The binder in this run covers a patch on a putative steroid delta-isomerase from an unclassified Nitrospira. Two helical stretches form most of that surface, one rich in glycine and alanine, the other bearing a pair of methionines, with loops around the edges.

Target sequence: MTSENVPAVVARYFSAIGEMDPDAWAACFAEQGTSYEPGSPTPLQGHAALRQFLAGVLGAFEKITMTQDHVFLSGNRVAVKFTGRGTGKNGRAVVFEGIDVFEINQEGKIQTMWGYWNPAAMMAQLQG

The starting binder is a 63-residue minibinder: DIEELIEFLKSMDKGGLKFIAQMFGFNDEEYELLLKIKDGDYSEDDDDEIKEIKKKMKEKRKQ

A model of the two together, with the target as the first chain:
């Protein structure tokens, strides 16, 4: 449980994943926003890179749902412990957890995100 | 056992295969194998490499 208001853009970030909408997800970031993802060897910078990354993640899923289990806010920083639940196009179920940490700019967009999760473990569940 | 992996890889779009290659640290040859599998261009000659890819993916699952 959190006692603080969650920035709308953070809620949208997670709902866009559940809608399987990489364009809407990328739009949550500032135009030059940066995401540090464990599945990418370099930071994702700008909407094109962000869109491509999420499209790659979603490429194996038929359906995915994201839950914000715990949200912590301090100034312009937000930390979210999440659970993702999905069904692969091959019918396999997956459950994964992680933490995303956000820096929100004065326009209410994500300037920087740091992801803490294991994409290889997630994909291995889909593989069988 | 490799047939489940093959079916999974064939279900992915090209962006998803690129993501898999990045996640598991696949080299250029391994990435080209993923593309061959997606396009249906693989053969029995590829079975040993496919088994190696499966092993790499299973090792990462336990981390």
């Amino acid at each position: 449980m959190t006692s603080e208001n969650v920035p709308a853009v953070v809620a949208r970030y997670f709902s866009a994943i559940g809608e399987m909408d990489p364009d809407a997800w990328a739009a949550c970031f500032a135009e030059q926003g940066t995401s540090y993802e464990p599945g990418s060897p370099t930071p994702l910078q700008g909407h094109a890179a962000l869109r491509q990354f999420l499209a790659g993640v979603l490429g194996a899923f038929e359906k995915i749902t994201m839950t914000q289990d715990h949200v912590f806010l301090s100034g312009n920083r937000v930390a979210v412990k999440f659970t993702g639940r999905g069904t692969g196009k091959n019918g396999r179920a997956v459950v994964f957890e992680g933490i995303d940490v956000f820096e929100i700019n004065q326009e209410g967009k994500i300037q920087t995100m740091w992801g803490y999760w294991n994409p290889a473990a997630m994909m291995a569940q889909l593989q069988g | 056992d490799i047939e489940e992996l093959i079916e999974f890889l064939k279900s992915m779009d090209k962006g998803g295969l690129k993501f898999i290659a990045q996640m598991f640290g696949f080299n250029d040859e391994e990435y080209e194998l993923l593309l061959k599998i997606k396009d249906g261009d693989y053969s029995e000659d590829d079975d040993d490499e496919i088994k190696e890819i499966k092993k790499k993916m299973k090792e990462k699952r336990k981390q």

Every structure here is computed, and every effect on binding, however believable, is a prediction that has not been measured. Each variant adds mutations to the working design, the best binder so far, and is compared with it.

## Leu5, Phe8 and Lys58

What does Leu5→Gln/Phe8→Leu/Lys58→Arg do to the starting binder? The variant is predicted to bind worse and is set aside. The first helix gives up hydrophobic bulk, while the fourth keeps its charge. Neither design can be placed reliably on the target, so contacts offer no explanation.

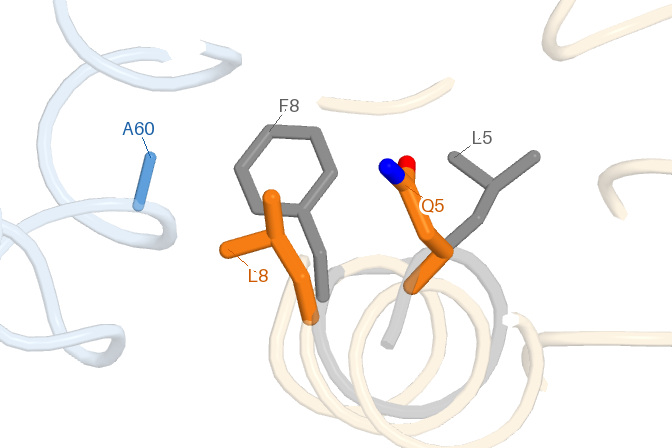
Leu5→Gln/Phe8→Leu near target Ala60, with the old binder overlaid on the new pose, old side chains gray, new ones orange and target residues blue. Only one of the repeated predictions is pictured each time, with dashes for its possible hydrogen bonds; the description keeps to bonds found in a majority of the models.

## Phe19 and Ile20

How does Phe19→Asn/Ile20→Met fare in the second helix? It is less likely to bind, by the model, and is dropped. Trading an aromatic ring for a small amide may remove useful hydrophobic surface, but the pose remains uncertain and either mutation could be responsible.

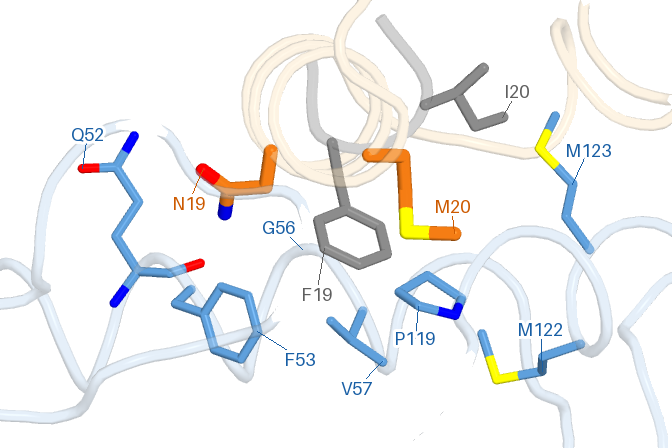
Phe19→Asn/Ile20→Met with target Phe53, Val57, Met122 and Met123.

## Glu4, Asp13 and Phe19

What about Glu4→Ser/Asp13→Ser/Phe19→Met? This is a poorer predicted binder, so it goes no further. Position 19 stays hydrophobic but loses its ring, and acids disappear from the first helix and the following loop. Without a trustworthy pose, the cause is unclear.

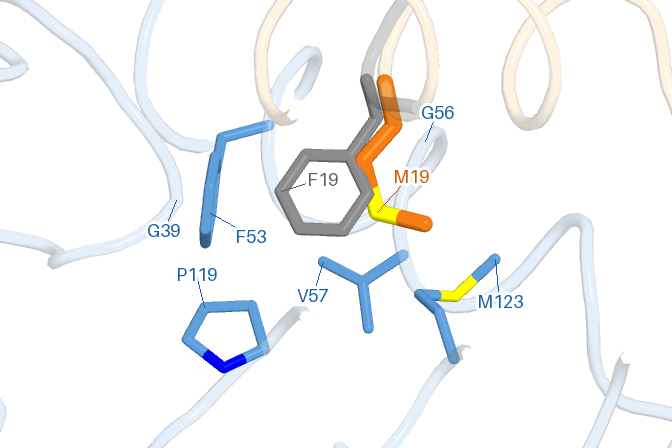
Phe19→Met with target Phe53, Val57, Pro119 and Met123.

## Met12, Lys18 and Lys54

What follows from Met12→Arg/Lys18→Asn/Lys54→Ala? The predicted effect is negative, and the starting design stays. A hydrophobic loop residue becomes charged and the second and fourth helices each lose a lysine, but there is still no dependable interface to interpret.

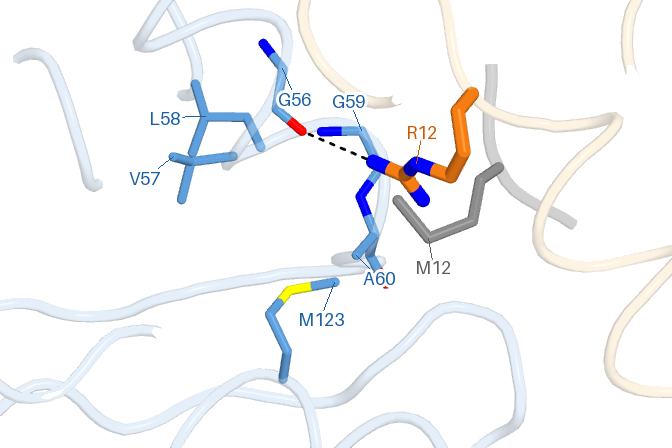
Met12→Arg with target Val57, Gly59, Ala60 and Met123.

## Gln22

Does Gln22→Asn matter? Predicted binding is about the same, and the mutation is not kept. Shortening this second-helix amide by one carbon leaves the binder's placement unresolved.

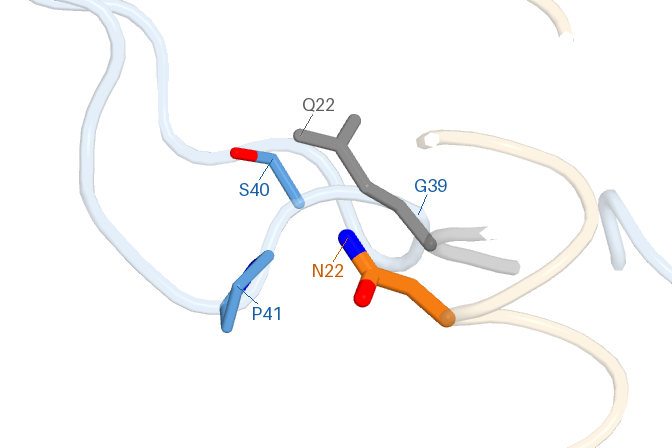
Gln22→Asn with target Gly39, Ser40 and Pro41.

## Asp13, Met23 and Arg61

How does the binder respond to Asp13→Thr/Met23→Val/Arg61→Glu? It is more likely to bind, by the model, and becomes the working design.

A definite pose now emerges. The binder's loop residue Thr13 rests against target Gly59. Val23, in the second helix, nestles among target Gly39, Pro119 and Ala120, while Glu61, in the fourth, meets target Ala124. Compact valine plausibly suits those small, nonpolar neighbours, though no mutation can take sole credit.

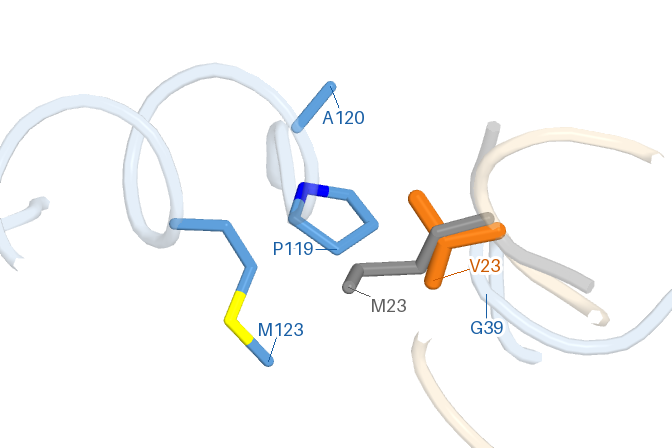
Met23→Val with target Gly39, Pro119, Ala120 and Met123.

## Met12

What happens with Met12→Phe alone? The variant is predicted to bind more weakly and is discarded. The binder's Met12 lies against target Gly59 and Ala60, but with phenylalanine the whole pose becomes uncertain. A rigid ring may fit there less easily than a flexible chain.

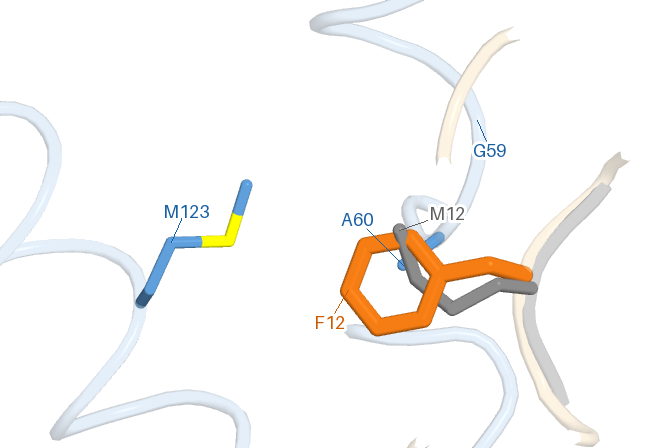
Met12→Phe with target Gly59, Ala60 and Met123.

## Phe24

What difference does Phe24→Tyr make? It is predicted to bind more tightly and is carried forward.

This second-helix ring keeps its contact with target Ala120 and Met123, and the tyrosine now hydrogen-bonds to target Gln127. The added hydroxyl probably helps by reaching a polar partner at no cost in packing. Elsewhere, binder Glu61 also bonds to Gln127, Ser11 meets target Asn90, and Thr13 forms a backbone-to-backbone hydrogen bond with target Gly59.

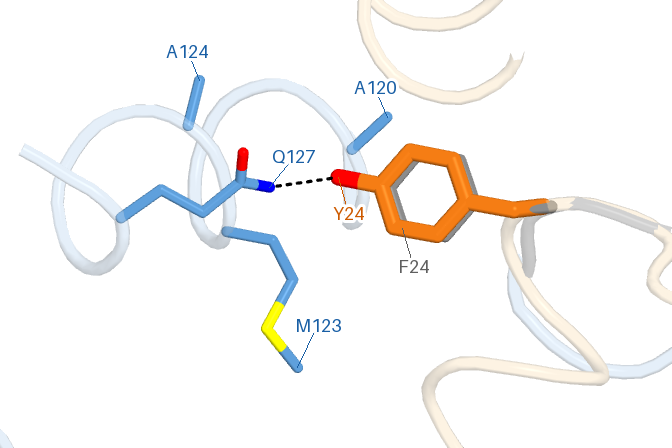
Phe24→Tyr with target Ala120, Met123, Ala124 and Gln127.

## Met12 with Tyr24 in place

How does Met12→Phe do in this background? It is predicted to bind worse, so methionine stays. The ring keeps target Ala60 but exchanges Gly59 for Met123. Binder Ser11 loses contact with target Lys89 and Asn90, and Thr13 loses its backbone bond, suggesting that the ring displaces its neighbours.

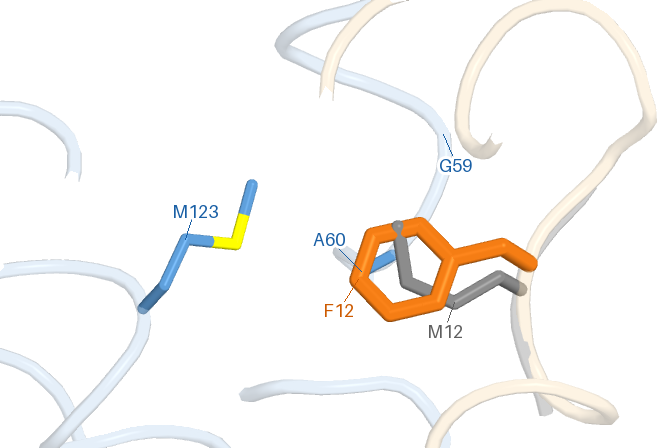
Met12→Phe with target Gly59, Ala60 and Met123.

## Gly15 and Asp28

What comes of Gly15→Asp/Asp28→Glu? The predicted effect is positive, and both mutations join the working design.

In the binder's second helix, Gly15 only grazes target Gly56, whereas Asp15 sits against target Ala55. Position 28, in the third helix, makes no lasting target contact either way. The new contact may help, as may replacing a flexible glycine, but the two mutations are not tested separately.

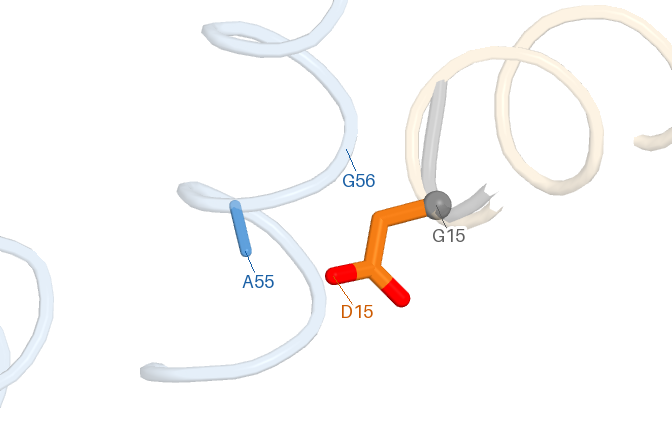
Gly15→Asp with target Ala55 and Gly56.

## Ser11 and Met12

How does Ser11→Ile/Met12→Phe turn out? It is far less likely to bind, by the model, and is rejected.

Ile11, in the first helix, keeps serine's contacts with target Lys89 and Asn90 and adds Ala60. Phe12 again swaps target Gly59 for Met123. Binder Gln22 reaches target Pro41, but Thr13 leaves Gly59 and Glu4 loses its salt bridge to target Arg92. Adjacent bulky residues may crowd the loop.

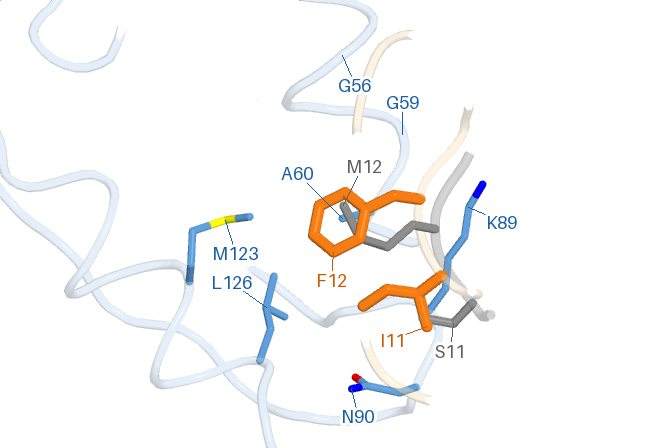
Ser11→Ile/Met12→Phe with target Gly59, Ala60, Lys89, Asn90 and Met123.

## Ser11, Thr13 and Lys62

And Ser11→Ile/Thr13→Asp/Lys62→Arg? The result is a poorer predicted binder, and it is not kept.

Ile11 retains target Lys89 and Asn90, and position 62 has no consistent target contact. Asp13 merely brushes target Gly59, without threonine's close fit or backbone bond. Binder Phe8 gains target Met123 while Phe19 loses Pro119. Aspartate, charged and lacking threonine's methyl group, is a plausible but unproven cause.

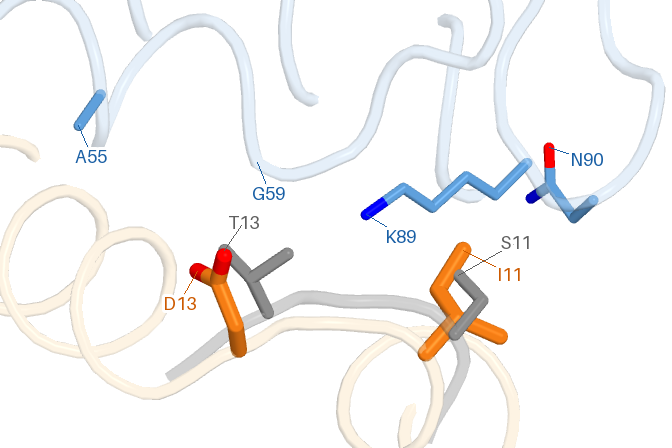
Ser11→Ile/Thr13→Asp with target Ala55, Gly59, Lys89 and Asn90.

## Glu4, Ser11 and Glu61

What is the effect of Glu4→Asp/Ser11→Tyr/Glu61→Asp? The variant is predicted to bind far more weakly, leaving the working design unchanged.

Both acids keep their charge but lose reach. Asp4 forms no salt bridge with target Arg92, and Asp61 keeps target Ala124 but loses Ala120 and the hydrogen bond to Gln127. Tyr11 touches the same residues as serine, while binder Tyr24 slips off target Met123. The shorter acids may explain the drop, though the bulky tyrosine could contribute.

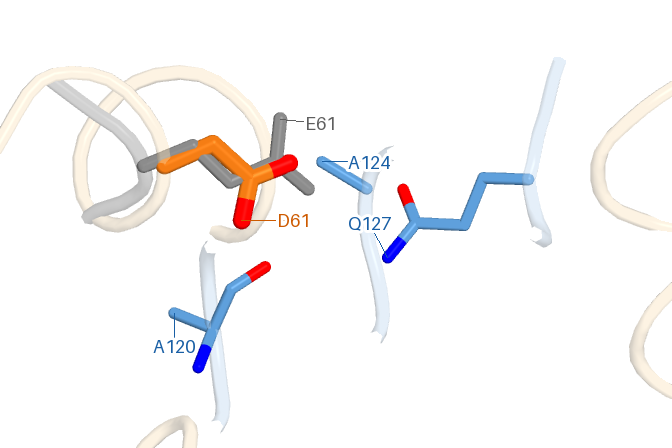
Glu61→Asp with target Ala120, Ala124 and Gln127.

## Met12 with Asp15 and Glu28 in place

What does Met12→Phe do now? It is predicted to bind far worse and is dropped. The ring touches target Ala60 and Met123 but not Gly59. Binder Ser11 separates from target Lys89 and Asn90, and the Glu4 salt bridge breaks. Gln22's new contact with target Pro41 apparently cannot compensate.

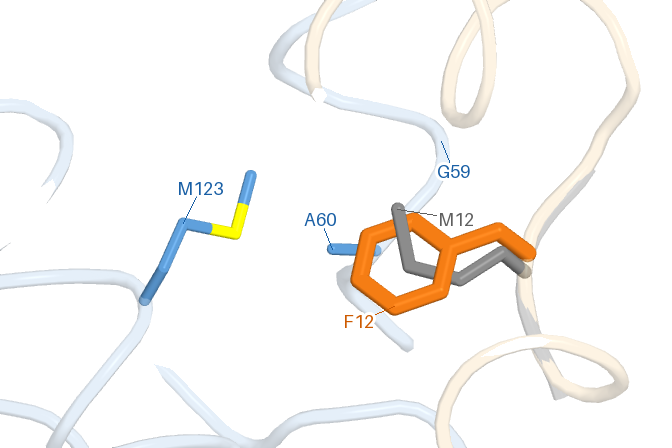
Met12→Phe with target Gly59, Ala60 and Met123.

## Met12 and Gln22

How does Met12→Phe/Gln22→Asn compare? The predicted effect is negative, and neither mutation stays.

Phe12 keeps target Gly59 and Ala60 and adds Met123. Asn22 settles against target Pro41, where glutamine only skimmed Gly39. Yet the Ser11 contacts and Glu4 salt bridge vanish again. This suggests that the ring's cost lies in disturbing its surroundings, even when its own contacts look good.

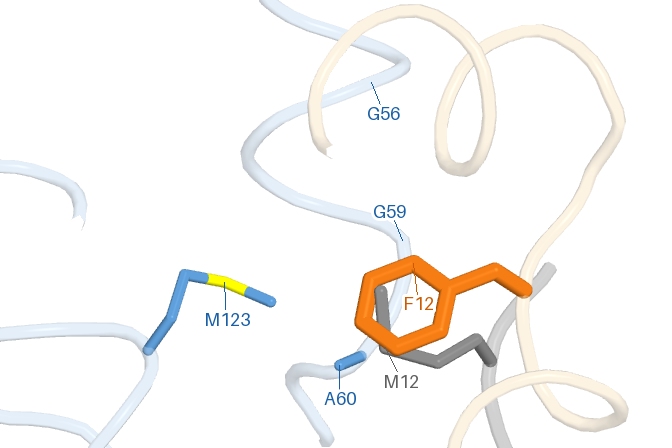
Met12→Phe with target Gly56, Gly59, Ala60 and Met123.

## Ser11 and Gly16

What does Ser11→Ile/Gly16→Thr bring? It is a better predicted binder and becomes the working design.

Ile11 preserves the contacts with target Lys89 and Asn90. In the second helix, Gly16 hardly reaches target Gly56 and Gly59, but Thr16 fits against Gly59 and Ala60 and hydrogen-bonds to the backbone of Gly56 and Ala60. Small target side chains leave that backbone accessible, which probably suits a short hydroxyl-bearing residue, although Thr16 is never tested alone.

Binder Phe8, Phe19 and Gln22 gain target Met123, Met122 and Pro41, respectively. The Glu4 salt bridge, Thr13's backbone bond and Met12's contact with Gly59 all disappear, so none seems essential.

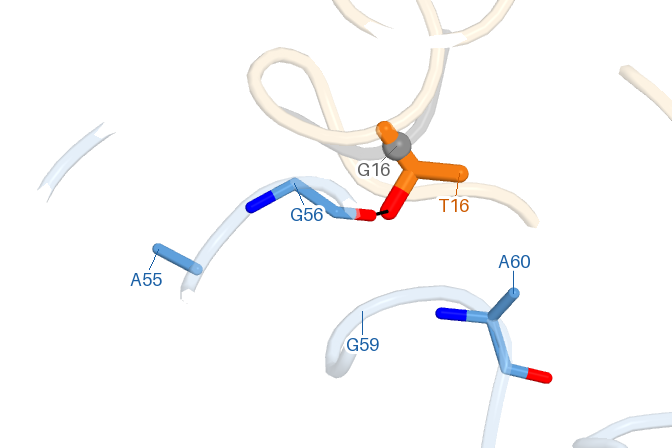
Gly16→Thr with target Ala55, Gly56, Gly59 and Ala60.

## What the target wants

That last variant is the best overall, predicted to bind far better than the start and with a confidently modelled interface: DIEELIEFLKIMTKDTLKFIAQVYGFNEEEYELLLKIKDGDYSEDDDDEIKEIKKKMKEKEKQ

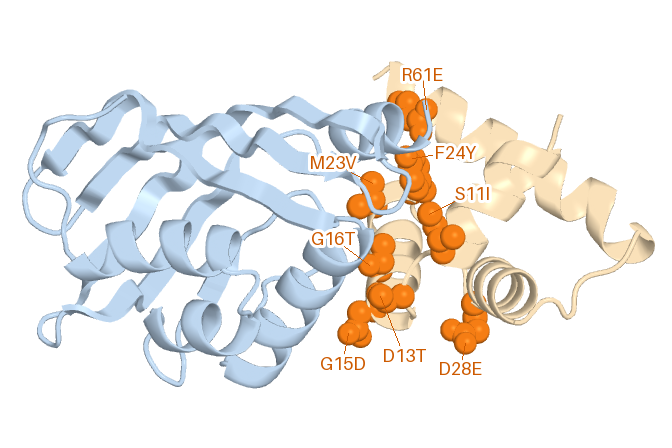
The final complex, with the target pale blue, the binder pale orange and side chains that differ from the start as orange spheres.

The predictions favor a hydrophobic centre built mainly on the binder's second helix. Phe19 lies among target Phe53, Gly56, Val57, Met122 and Met123, and binder Phe8, Ile20 and Tyr24 also gather around Met123. Compact Val23 covers target Pro119 and Ala120.

Around that centre, they favor polar groups with the right reach: Tyr24 and Glu61 bonding to target Gln127, and Thr16 bonding to the backbone of the glycine-rich helix. Binder Met12, Thr13 and Asp15 line that same helix, while Ile11 meets target Lys89 and Asn90.

The clearest thing to avoid is phenylalanine at position 12, which lowers predicted binding in every background tried. Shortening Glu61, returning Thr13 to aspartate and removing the rings at 8 or 19 also look unfavorable, though that evidence comes only from combined mutations.